Target, a type II toxin-antitoxin system PemK/MazF family toxin from Aureimonas: MLTAISSATLLRRSPSGTAKRTRRATPIFRRGDIVRVPFPFVETNRTRNRPGLVVSNGTTSSRFGLLWVVMITGAGHEPWPEDVDVGPSHADFGLAIPSRIRVAKIAAISASQASLVGQIDKTILDAVMKRVRAIVGLD

Starting binder, a 94-residue minibinder: SSDDKIELIILIFSIAQQFEDASENPSKDTLKFLIELFQSAIKALKKFGISSEFIKTFRKLLKKLKNSKKGDLKEVFKEIASEIFKIWREFASQ

This is the structural model for those sequences.
Amino acid sequence: MLTAISSATLLRRSPSGTAKRTRRATPIFRRGDIVRVPFPFVETNRTRNRPGLVVSNGTTSSRFGLLWVVMITGAGHEPWPEDVDVGPSHADFGLAIPSRIRVAKIAAISASQASLVGQIDKTILDAVMKRVRAIVGLD
Amino acid sequence: SSDDKIELIILIFSIAQQFEDASENPSKDTLKFLIELFQSAIKALKKFGISSEFIKTFRKLLKKLKNSKKGDLKEVFKEIASEIFKIWREFASQ
Repeated sequence: MLTAISSATLLRRSPSGTAKRTRRATPIFRRGDIVRVPFPFVETNRTRNRPGLVVSNGTTSSRFGLLWVVMITGAGHEPWPEDVDVGPSHADFGLAIPSRIRVAKIAAISASQASLVGQIDKTILDAVMKRVRAIVGLD
Repeated sequence: SSDDKIELIILIFSIAQQFEDASENPSKDTLKFLIELFQSAIKALKKFGISSEFIKTFRKLLKKLKNSKKGDLKEVFKEIASEIFKIWREFASQ
């Protein structure tokens, strides 16, 4: 009698079990969301999942299952000219440590590989988007 | 729409950059990842209504990528990045 129980059920924390993973549509992430994603490999496999900031339009990316994401890295690393400092509120955004948004590291990633961590505030997002436009030639 | 054009430019740039970055340490895992990403990207580009000539070029590059051998990955990734950067420059200059 474990069949139904598939304790997988993750479900347990909720009252009645109608929460089924399988009916979930493609996740929608919006510009400003902080996600955990596998970034493209320039190194070993050990650094696959990192925080990133979604810079894609939610409507456009949700139609195609893709996100455009910029890398978030620890503030202890050497800064790059395009970095945007996350500042002292990093924990409010879902980031465990002081962080920088490394706008020069932009990637297209499958939305199905992302999970939500938090959201950046508008002032920081605006600074990031200005740099994204400059990097991709849209000044 | 103009917002769609911005999204397309970012997508095309991001793909080119990913091939460039992957060329520094190519592997079968990055090859598999990039093939899947490129297939999804071509589907998106078609729905954005990008010209058939650009789609034809992207499909030719995907075929080259799928036919690549491990010993050629660095060169193939660099060549694909170069071709996509050319498309990006043409598209972004509008």

Every statement here about binding comes from computer modelling, structures and outcomes alike; nothing was measured in a laboratory. The target sequence may be one domain of a longer protein.

The site on the target combined a greasy surface with a polar rim. Its nonpolar part included Phe64, Leu66, Trp68, Ile106, Ala107, Ala108, Ile109, Val132, Ile135, Val136 and Leu138. Around these lay Arg31, Asn57, Thr60, Arg63 and Lys105, which offered charge or hydrogen bonds.

The starting binder met this site mostly through helix 1. Its Ile6, Ile9, Ile10, Leu11 and Phe13 packed against the nonpolar surface, while Glu7 paired with the target's Arg31 and hydrogen-bonded around Asn57 and Trp68. Binder Gln18 bonded to the backbone of target Ala108, and binder Asp21 formed a salt bridge with target Lys105. From helix 2, Leu37 touched target Ala108, and Ala44, Lys47 and Phe48 gathered around target Phe64. Trp88, on helix 4, reached target Val136.

Each variant below was built on the current lead, which at first was the starting binder.

## Variant 1: E7L

The substitution E7L, in helix 1, was predicted to impair binding severely, so the starting binder remained the current lead. Glu7 had made a salt bridge with the target's Arg31, hydrogen bonds at Asn57 and Trp68, and contacts with Ser56 and Thr60. The model of the variant was too uncertain to show what Leu7 did instead. A likely reason for the loss is that leucine has no charge to offer Arg31 and no polar side-chain group to replace the hydrogen bonds.

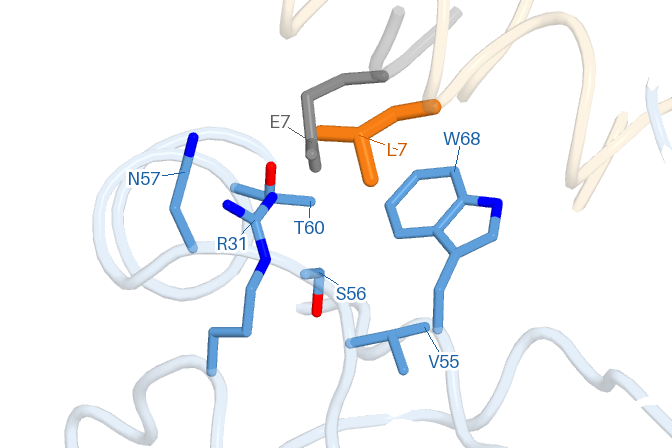
Close-up of E7L, with the old side chain in gray, the new one in orange and target residues Arg31, Val55, Ser56, Asn57, Thr60 and Trp68 in blue. Each close-up shows one of several predicted models, with close polar atoms joined by dashes; the discussion ignores those that don't recur across predictions.

## Variant 2: E7T + F33W

This variant joined E7T in helix 1 with F33W in helix 2, and a large predicted loss followed; the current lead did not change. Threonine is polar but uncharged, so it could not have kept Glu7's salt bridge with target Arg31, which may account for part of the loss. Phe33 had only grazed the target's Pro40, Ile109 and Gln113. No reliable arrangement emerged for either new side chain, and the share owed to F33W cannot be separated.

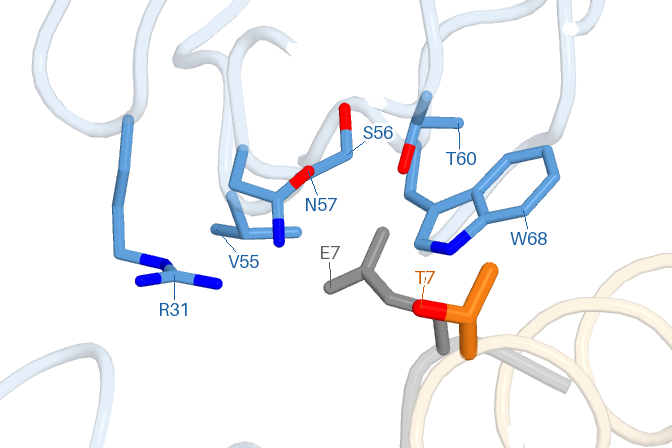
Close-up of E7T, with target residues Arg31, Val55, Ser56, Asn57, Thr60 and Trp68.

## Variant 3: F13Y

Here a single substitution, F13Y in helix 1, was predicted to improve binding, and the variant became the current lead. Phe13 had packed on the target's Ile106, Ile135 and Val136, and Tyr13 touched the same three residues. Tyrosine keeps the aromatic ring and adds a hydroxyl, so the nonpolar packing could persist. The listed contacts did not show what the hydroxyl contributed, and the source of the gain stayed open.

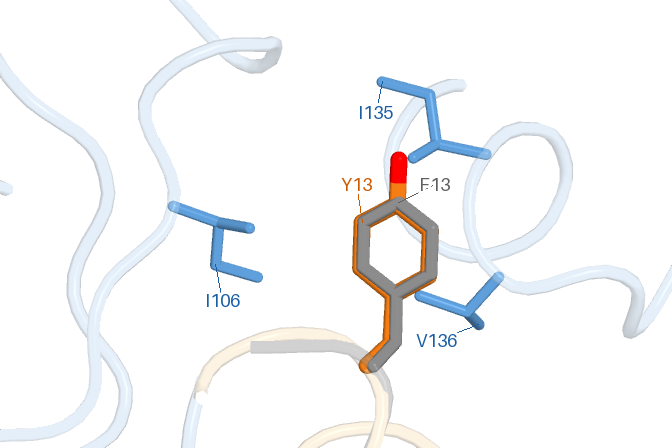
Close-up of F13Y, with target residues Ile106, Ile135 and Val136.

## Variant 4: Q17N + F48I

Two substitutions were made together, Q17N in helix 1 and F48I in helix 2. The pair brought a predicted gain and became the current lead. Gln17 had only packed on target Ile106; Asn17 kept that contact and added side-chain hydrogen bonds to the backbone of target Ala104 and Ile106. Ile48 still touched target Phe64 but gave up Phe48's contact with Thr60.

Nearby, binder Leu8 and Leu11 now reached target Phe64, and Leu11 also met Leu66, while Ile10 lost Val136 and Lys47 lost Phe64. The new hydrogen bonds may have helped, but the two substitutions were not tested apart.

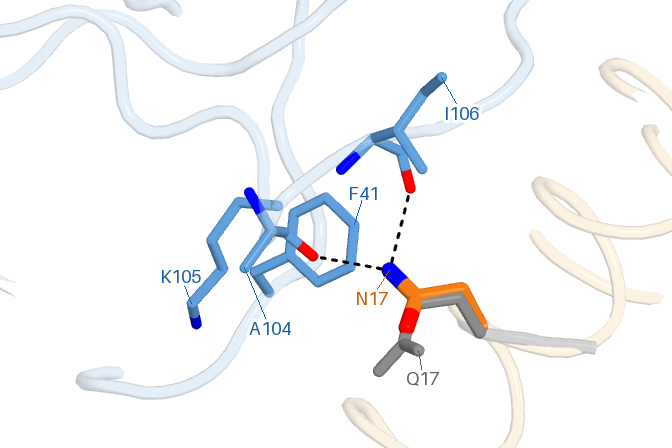
Close-up of Q17N, with target residues Phe41, Ala104, Lys105 and Ile106.

## Variant 5: A44V

A44V, in helix 2, was predicted to impair binding, and the current lead stood. Both alanine and the larger valine packed on target Phe64, so the direct contact survived. The differences lay elsewhere: binder Asp4 lost its hydrogen bond to target Thr60, and Leu8 and Leu11 lost Phe64, although Trp88 gained a hydrogen bond to the backbone of Val136. Perhaps the added bulk at position 44 was poorly accommodated beside these neighbors.

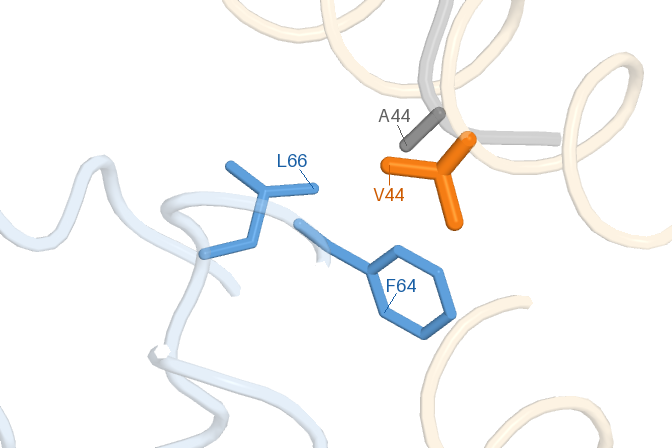
Close-up of A44V, with target residues Phe64 and Leu66.

## Variant 6: I15S + F33K

With I15S in helix 1 and F33K in helix 2, the variant suffered a large predicted loss and was not carried forward. Ile15 had only brushed target Ala108, and Ser15 held no lasting contact. Lys33 kept Phe33's packing on target Pro40 but sat close to the target's Arg48. Two positive charges repel, which may have contributed, though the pairing hid how much each substitution cost.

Other changes were mixed. Glu7 gained a hydrogen bond to target Thr60 while losing the one to the backbone of Asn57.

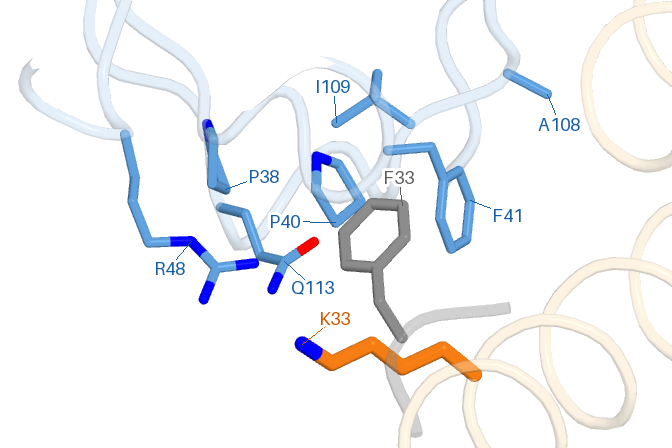
Close-up of F33K, with target residues Pro38, Pro40, Phe41, Arg48, Ala108, Ile109 and Gln113.

## Variant 7: N25E + A44V

N25E, in a loop, was combined with A44V in helix 2. The variant was predicted to impair binding, leaving the current lead in place. Asn25 had only skimmed the target's Glu43 and Asn45, and Glu25 made no stable contact. Like charges on Glu25 and target Glu43 would not favor an approach.

Val44 touched target Phe64 and Leu66, yet binder Asp4 again lost Thr60 and Leu8 again lost Phe64. Since A44V alone had also been unfavorable, this result did not reveal a separate effect of N25E.

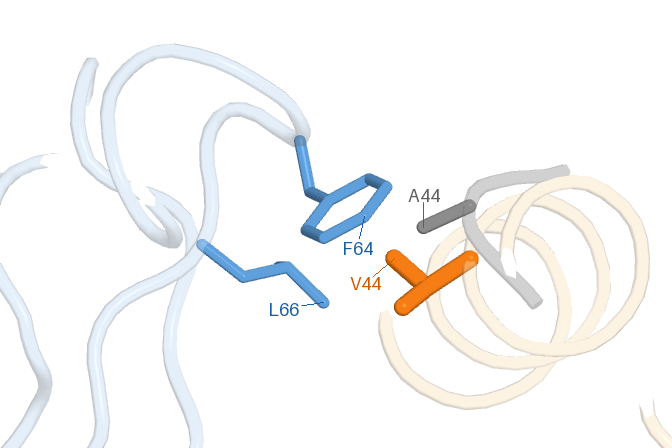
Close-up of A44V, with target residues Phe64 and Leu66.

## Variant 8: A44V + I48F

Both substitutions, A44V and I48F, lay in helix 2, the second restoring the starting residue at position 48. A predicted loss resulted, and the current lead was kept. Val44 packed on target Phe64 and Leu66, and Phe48 still met Phe64. Against that, binder Asp4 lost both its hydrogen bond to target Thr60 and its salt bridge with Arg63, and Leu8 left Phe64. Losing an opposite-charge pair is a plausible part of the cost, but the effect of I48F remained unseparated.

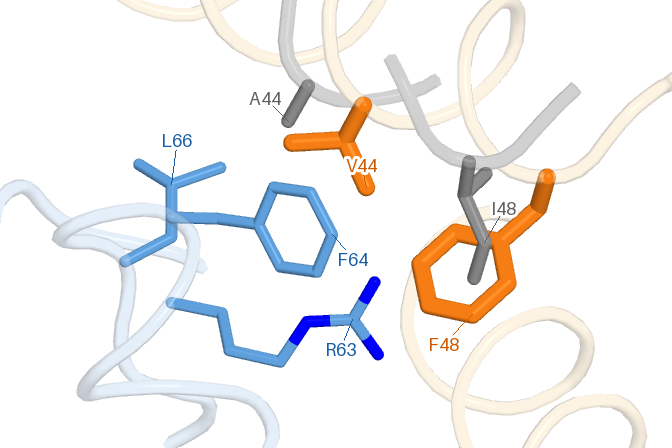
Close-up of A44V + I48F, with target residues Arg63, Phe64 and Leu66.

## Variant 9: E7L + I48F

E7L in helix 1 was paired with I48F in helix 2, and binding was predicted to be impaired severely; the current lead held. Leu7 packed only on target Ser56, in place of Glu7's salt bridge with Arg31, its hydrogen bonds at Asn57 and Trp68, and its packing on Thr60. Phe48 kept the contact with target Phe64. The outcome fits the loss of charge and polarity at position 7, already costly when E7L was made alone in the starting binder.

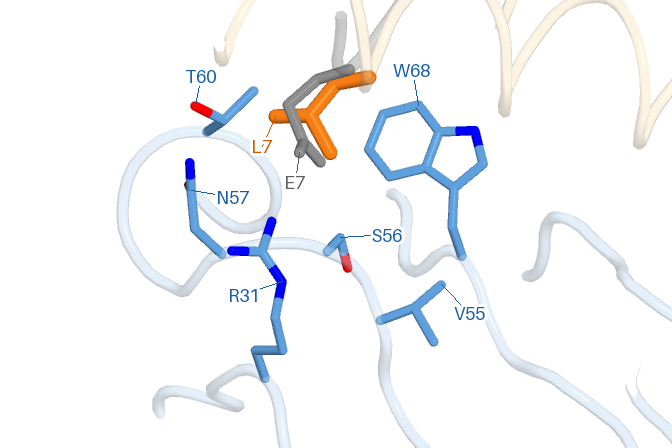
Close-up of E7L, with target residues Arg31, Val55, Ser56, Asn57, Thr60 and Trp68.

## Variant 10: L8D + S40A

The substitutions were L8D in helix 1 and S40A in helix 2. Together they produced a large predicted loss, so the variant was set aside. Leu8 had packed on target Phe64, whereas Asp8 made no lasting contact. A negative charge is a poor replacement for a nonpolar side chain beside an aromatic ring, which probably mattered here.

Position 40 only grazed target Leu66 before and after. Binder Asp4 also lost its links to target Thr60 and Arg63, and S40A was never isolated.

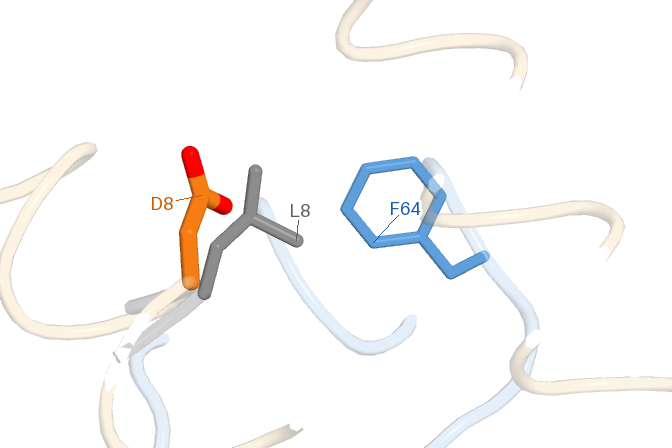
Close-up of L8D, with target residue Phe64.

## Variant 11: D4P + F33Y

D4P in helix 1 and F33Y in helix 2 were predicted to impair binding as a pair, and the current lead was retained. Asp4 had hydrogen-bonded to target Thr60 and formed a salt bridge with Arg63; Pro4 made no steady contact. Proline carries no charge, so that salt bridge could not survive. Tyr33 kept the packing on target Pro40 and added a hydrogen bond to the backbone of Ala108, which evidently did not offset the combined loss.

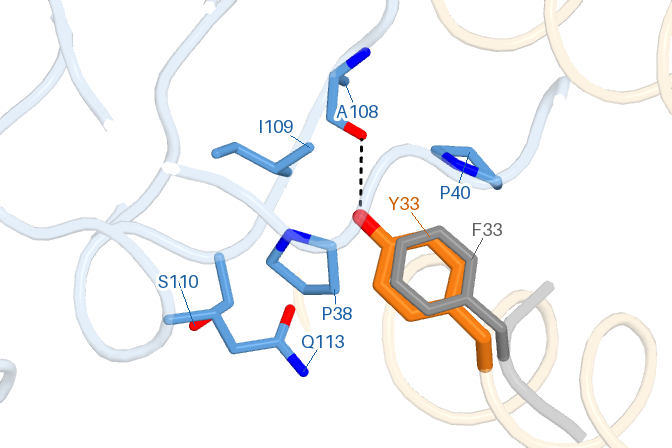
Close-up of F33Y, with target residues Pro38, Pro40, Ala108, Ile109, Ser110 and Gln113.

## Variant 12: I10A + A44L

This variant carried I10A in helix 1 and A44L in helix 2. Its predicted loss was large, and it did not replace the current lead. Ile10 had packed on target Trp68 and Val132; the smaller Ala10 kept only Trp68. Leu44 touched target Phe64 and gained Leu66, but binder Asp4 lost both Thr60 and Arg63. Reduced nonpolar contact at position 10 may explain some of the damage, with the contribution of A44L unresolved.

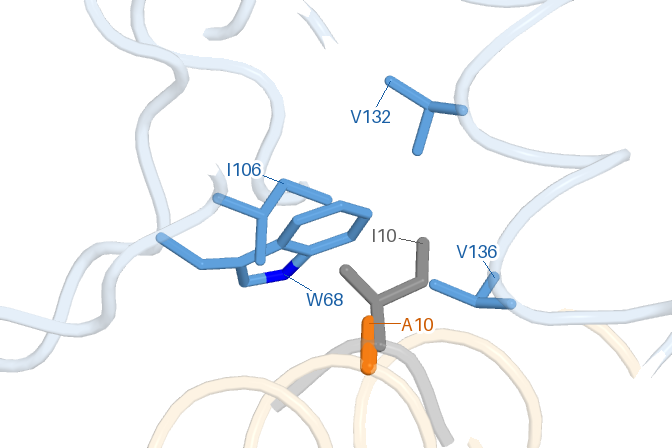
Close-up of I10A, with target residues Trp68, Ile106, Val132 and Val136.

## Variant 13: W88L

W88L, in helix 4, left predicted binding about the same, and the current lead was not replaced. Trp88 had packed on target Val136, while the smaller Leu88 made no steady contact with the target. That a large aromatic side chain could be lost at so little predicted cost suggests this contact contributed little.

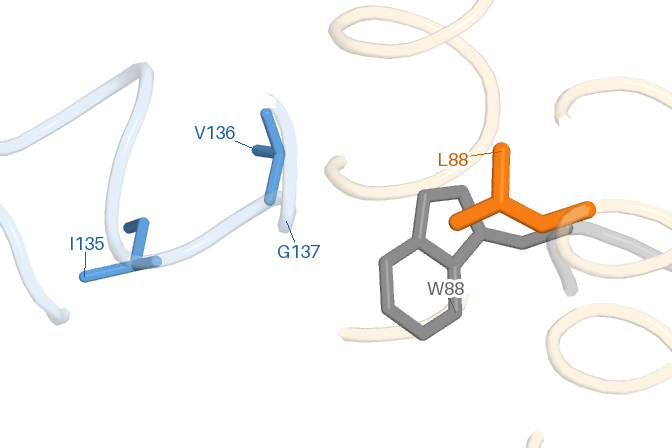
Close-up of W88L, with target residues Ile135, Val136 and Gly137.

## Variant 14: S14D + D29Q

S14D in helix 1 came together with D29Q in helix 2, and a large predicted loss kept the current lead where it was. Ser14 had packed on the target's Ile106 and Ala107, and Asp29 had only skimmed Arg46. The modelled complex was too uncertain for the new contacts to be read. Placing a negative charge against the nonpolar Ile106 and Ala107 is a likely problem, but D29Q could also have played a part.

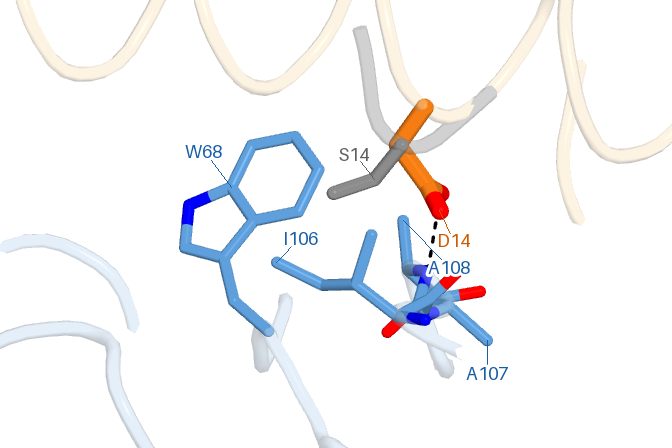
Close-up of S14D, with target residues Trp68, Ile106, Ala107 and Ala108.

## Variant 15: D3E

The conservative substitution D3E, in helix 1, made essentially no difference to predicted binding, and the current lead was unchanged. Asp3 had no stable contact with the target. Glu3, one carbon longer and equally charged, formed a hydrogen bond to target Asn57. The added bond brought no clear predicted benefit, and the contacts did not explain why.

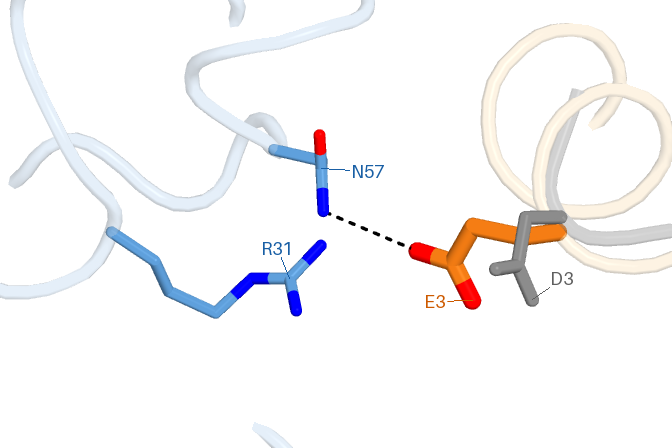
Close-up of D3E, with target residues Arg31 and Asn57.

## Variant 16: E7L

E7L was now made alone in the current lead, and it was predicted to impair binding severely; the lead stayed as it was. Leu7 merely grazed target Thr60, Phe64 and Trp68, without Glu7's salt bridge to Arg31 or its hydrogen bonds to Asn57 and Trp68. Binder Asp4 also lost Thr60, Leu8 lost Phe64, and Ile9 lost Leu138. With no other substitution present, the result again points to a need for charge and polarity at position 7.

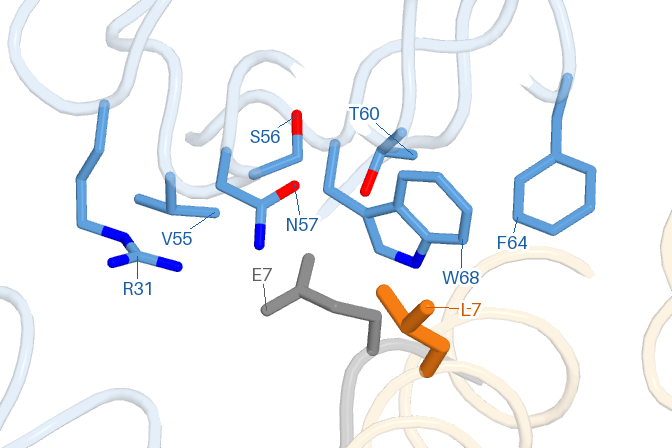
Close-up of E7L, with target residues Arg31, Val55, Ser56, Asn57, Thr60, Phe64 and Trp68.

## Variant 17: L37A

L37A, in helix 2, brought a large predicted loss, and the current lead was kept. Leu37 had packed on target Ala108 and Ile109; Ala37 only brushed Ala108. Binder Leu8 and Leu11 also lost target Phe64. The smaller side chain offered less nonpolar surface, a reasonable explanation for at least part of the effect.

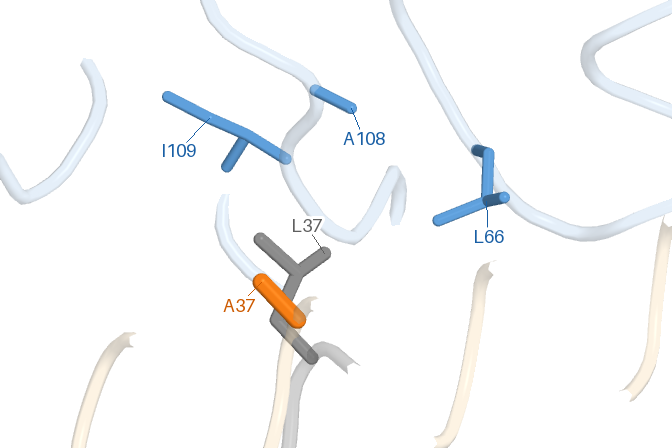
Close-up of L37A, with target residues Leu66, Ala108 and Ile109.

## Variant 18: N17L

N17L, in helix 1, was predicted to impair binding, so the current lead remained in place. Asn17 had hydrogen-bonded through its side chain to the backbone of target Ala104 and Ile106. Leu17 only grazed Ala104, Lys105 and Ile106, and a leucine side chain cannot form those bonds. Their loss is a likely cause, although binder Leu8 and Leu11 also gave up their contacts with target Phe64.

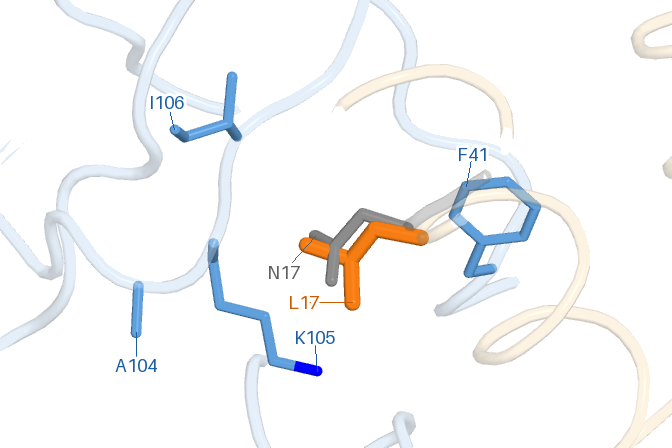
Close-up of N17L, with target residues Phe41, Ala104, Lys105 and Ile106.

## The overall best design

The best predicted design was the one reached with Q17N + F48I, which also carried F13Y: SSDDKIELIILIYSIANQFEDASENPSKDTLKFLIELFQSAIKALKKIGISSEFIKTFRKLLKKLKNSKKGDLKEVFKEIASEIFKIWREFASQ

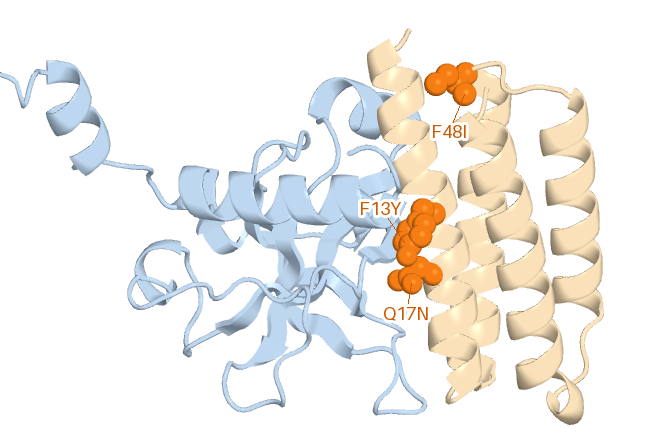
The whole final complex, with the target in pale blue, the binder in pale orange and the side chains that differ from the start shown as orange spheres.

## What this target wanted from a binder

The predictions favored a helix 1 that was nonpolar where it met the greasy surface and polar where it met the rim. Position 7 gave the firmest lesson: glutamate suited target Arg31, Asn57 and Trp68, and leucine was severely unfavorable both times it was tested alone. Threonine also failed there, though alongside F33W. Aspartate at position 4 appeared useful near target Thr60 and Arg63, but its replacement by proline was tested only with F33Y.

For the nonpolar surface, the predictions favored leucine over alanine at position 37, and tyrosine over phenylalanine at position 13. Leucine at position 8 and isoleucine at position 10 also looked worth keeping, with the caution that their replacements were tested in pairs. At position 17, asparagine was favored over leucine, consistent with its bonds to the target's backbone; its advantage over glutamine was never separated from F48I.

Beside target Phe64, alanine at position 44 was favored over valine, so more bulk did not mean better predicted binding. Position 88 tolerated leucine in place of tryptophan, and position 3 accepted either aspartate or glutamate. The main things to avoid were losing the charge at position 7 and trimming Leu37. Adding a negative charge at positions 8 or 14 also looked unwise, though each was tested with a second substitution.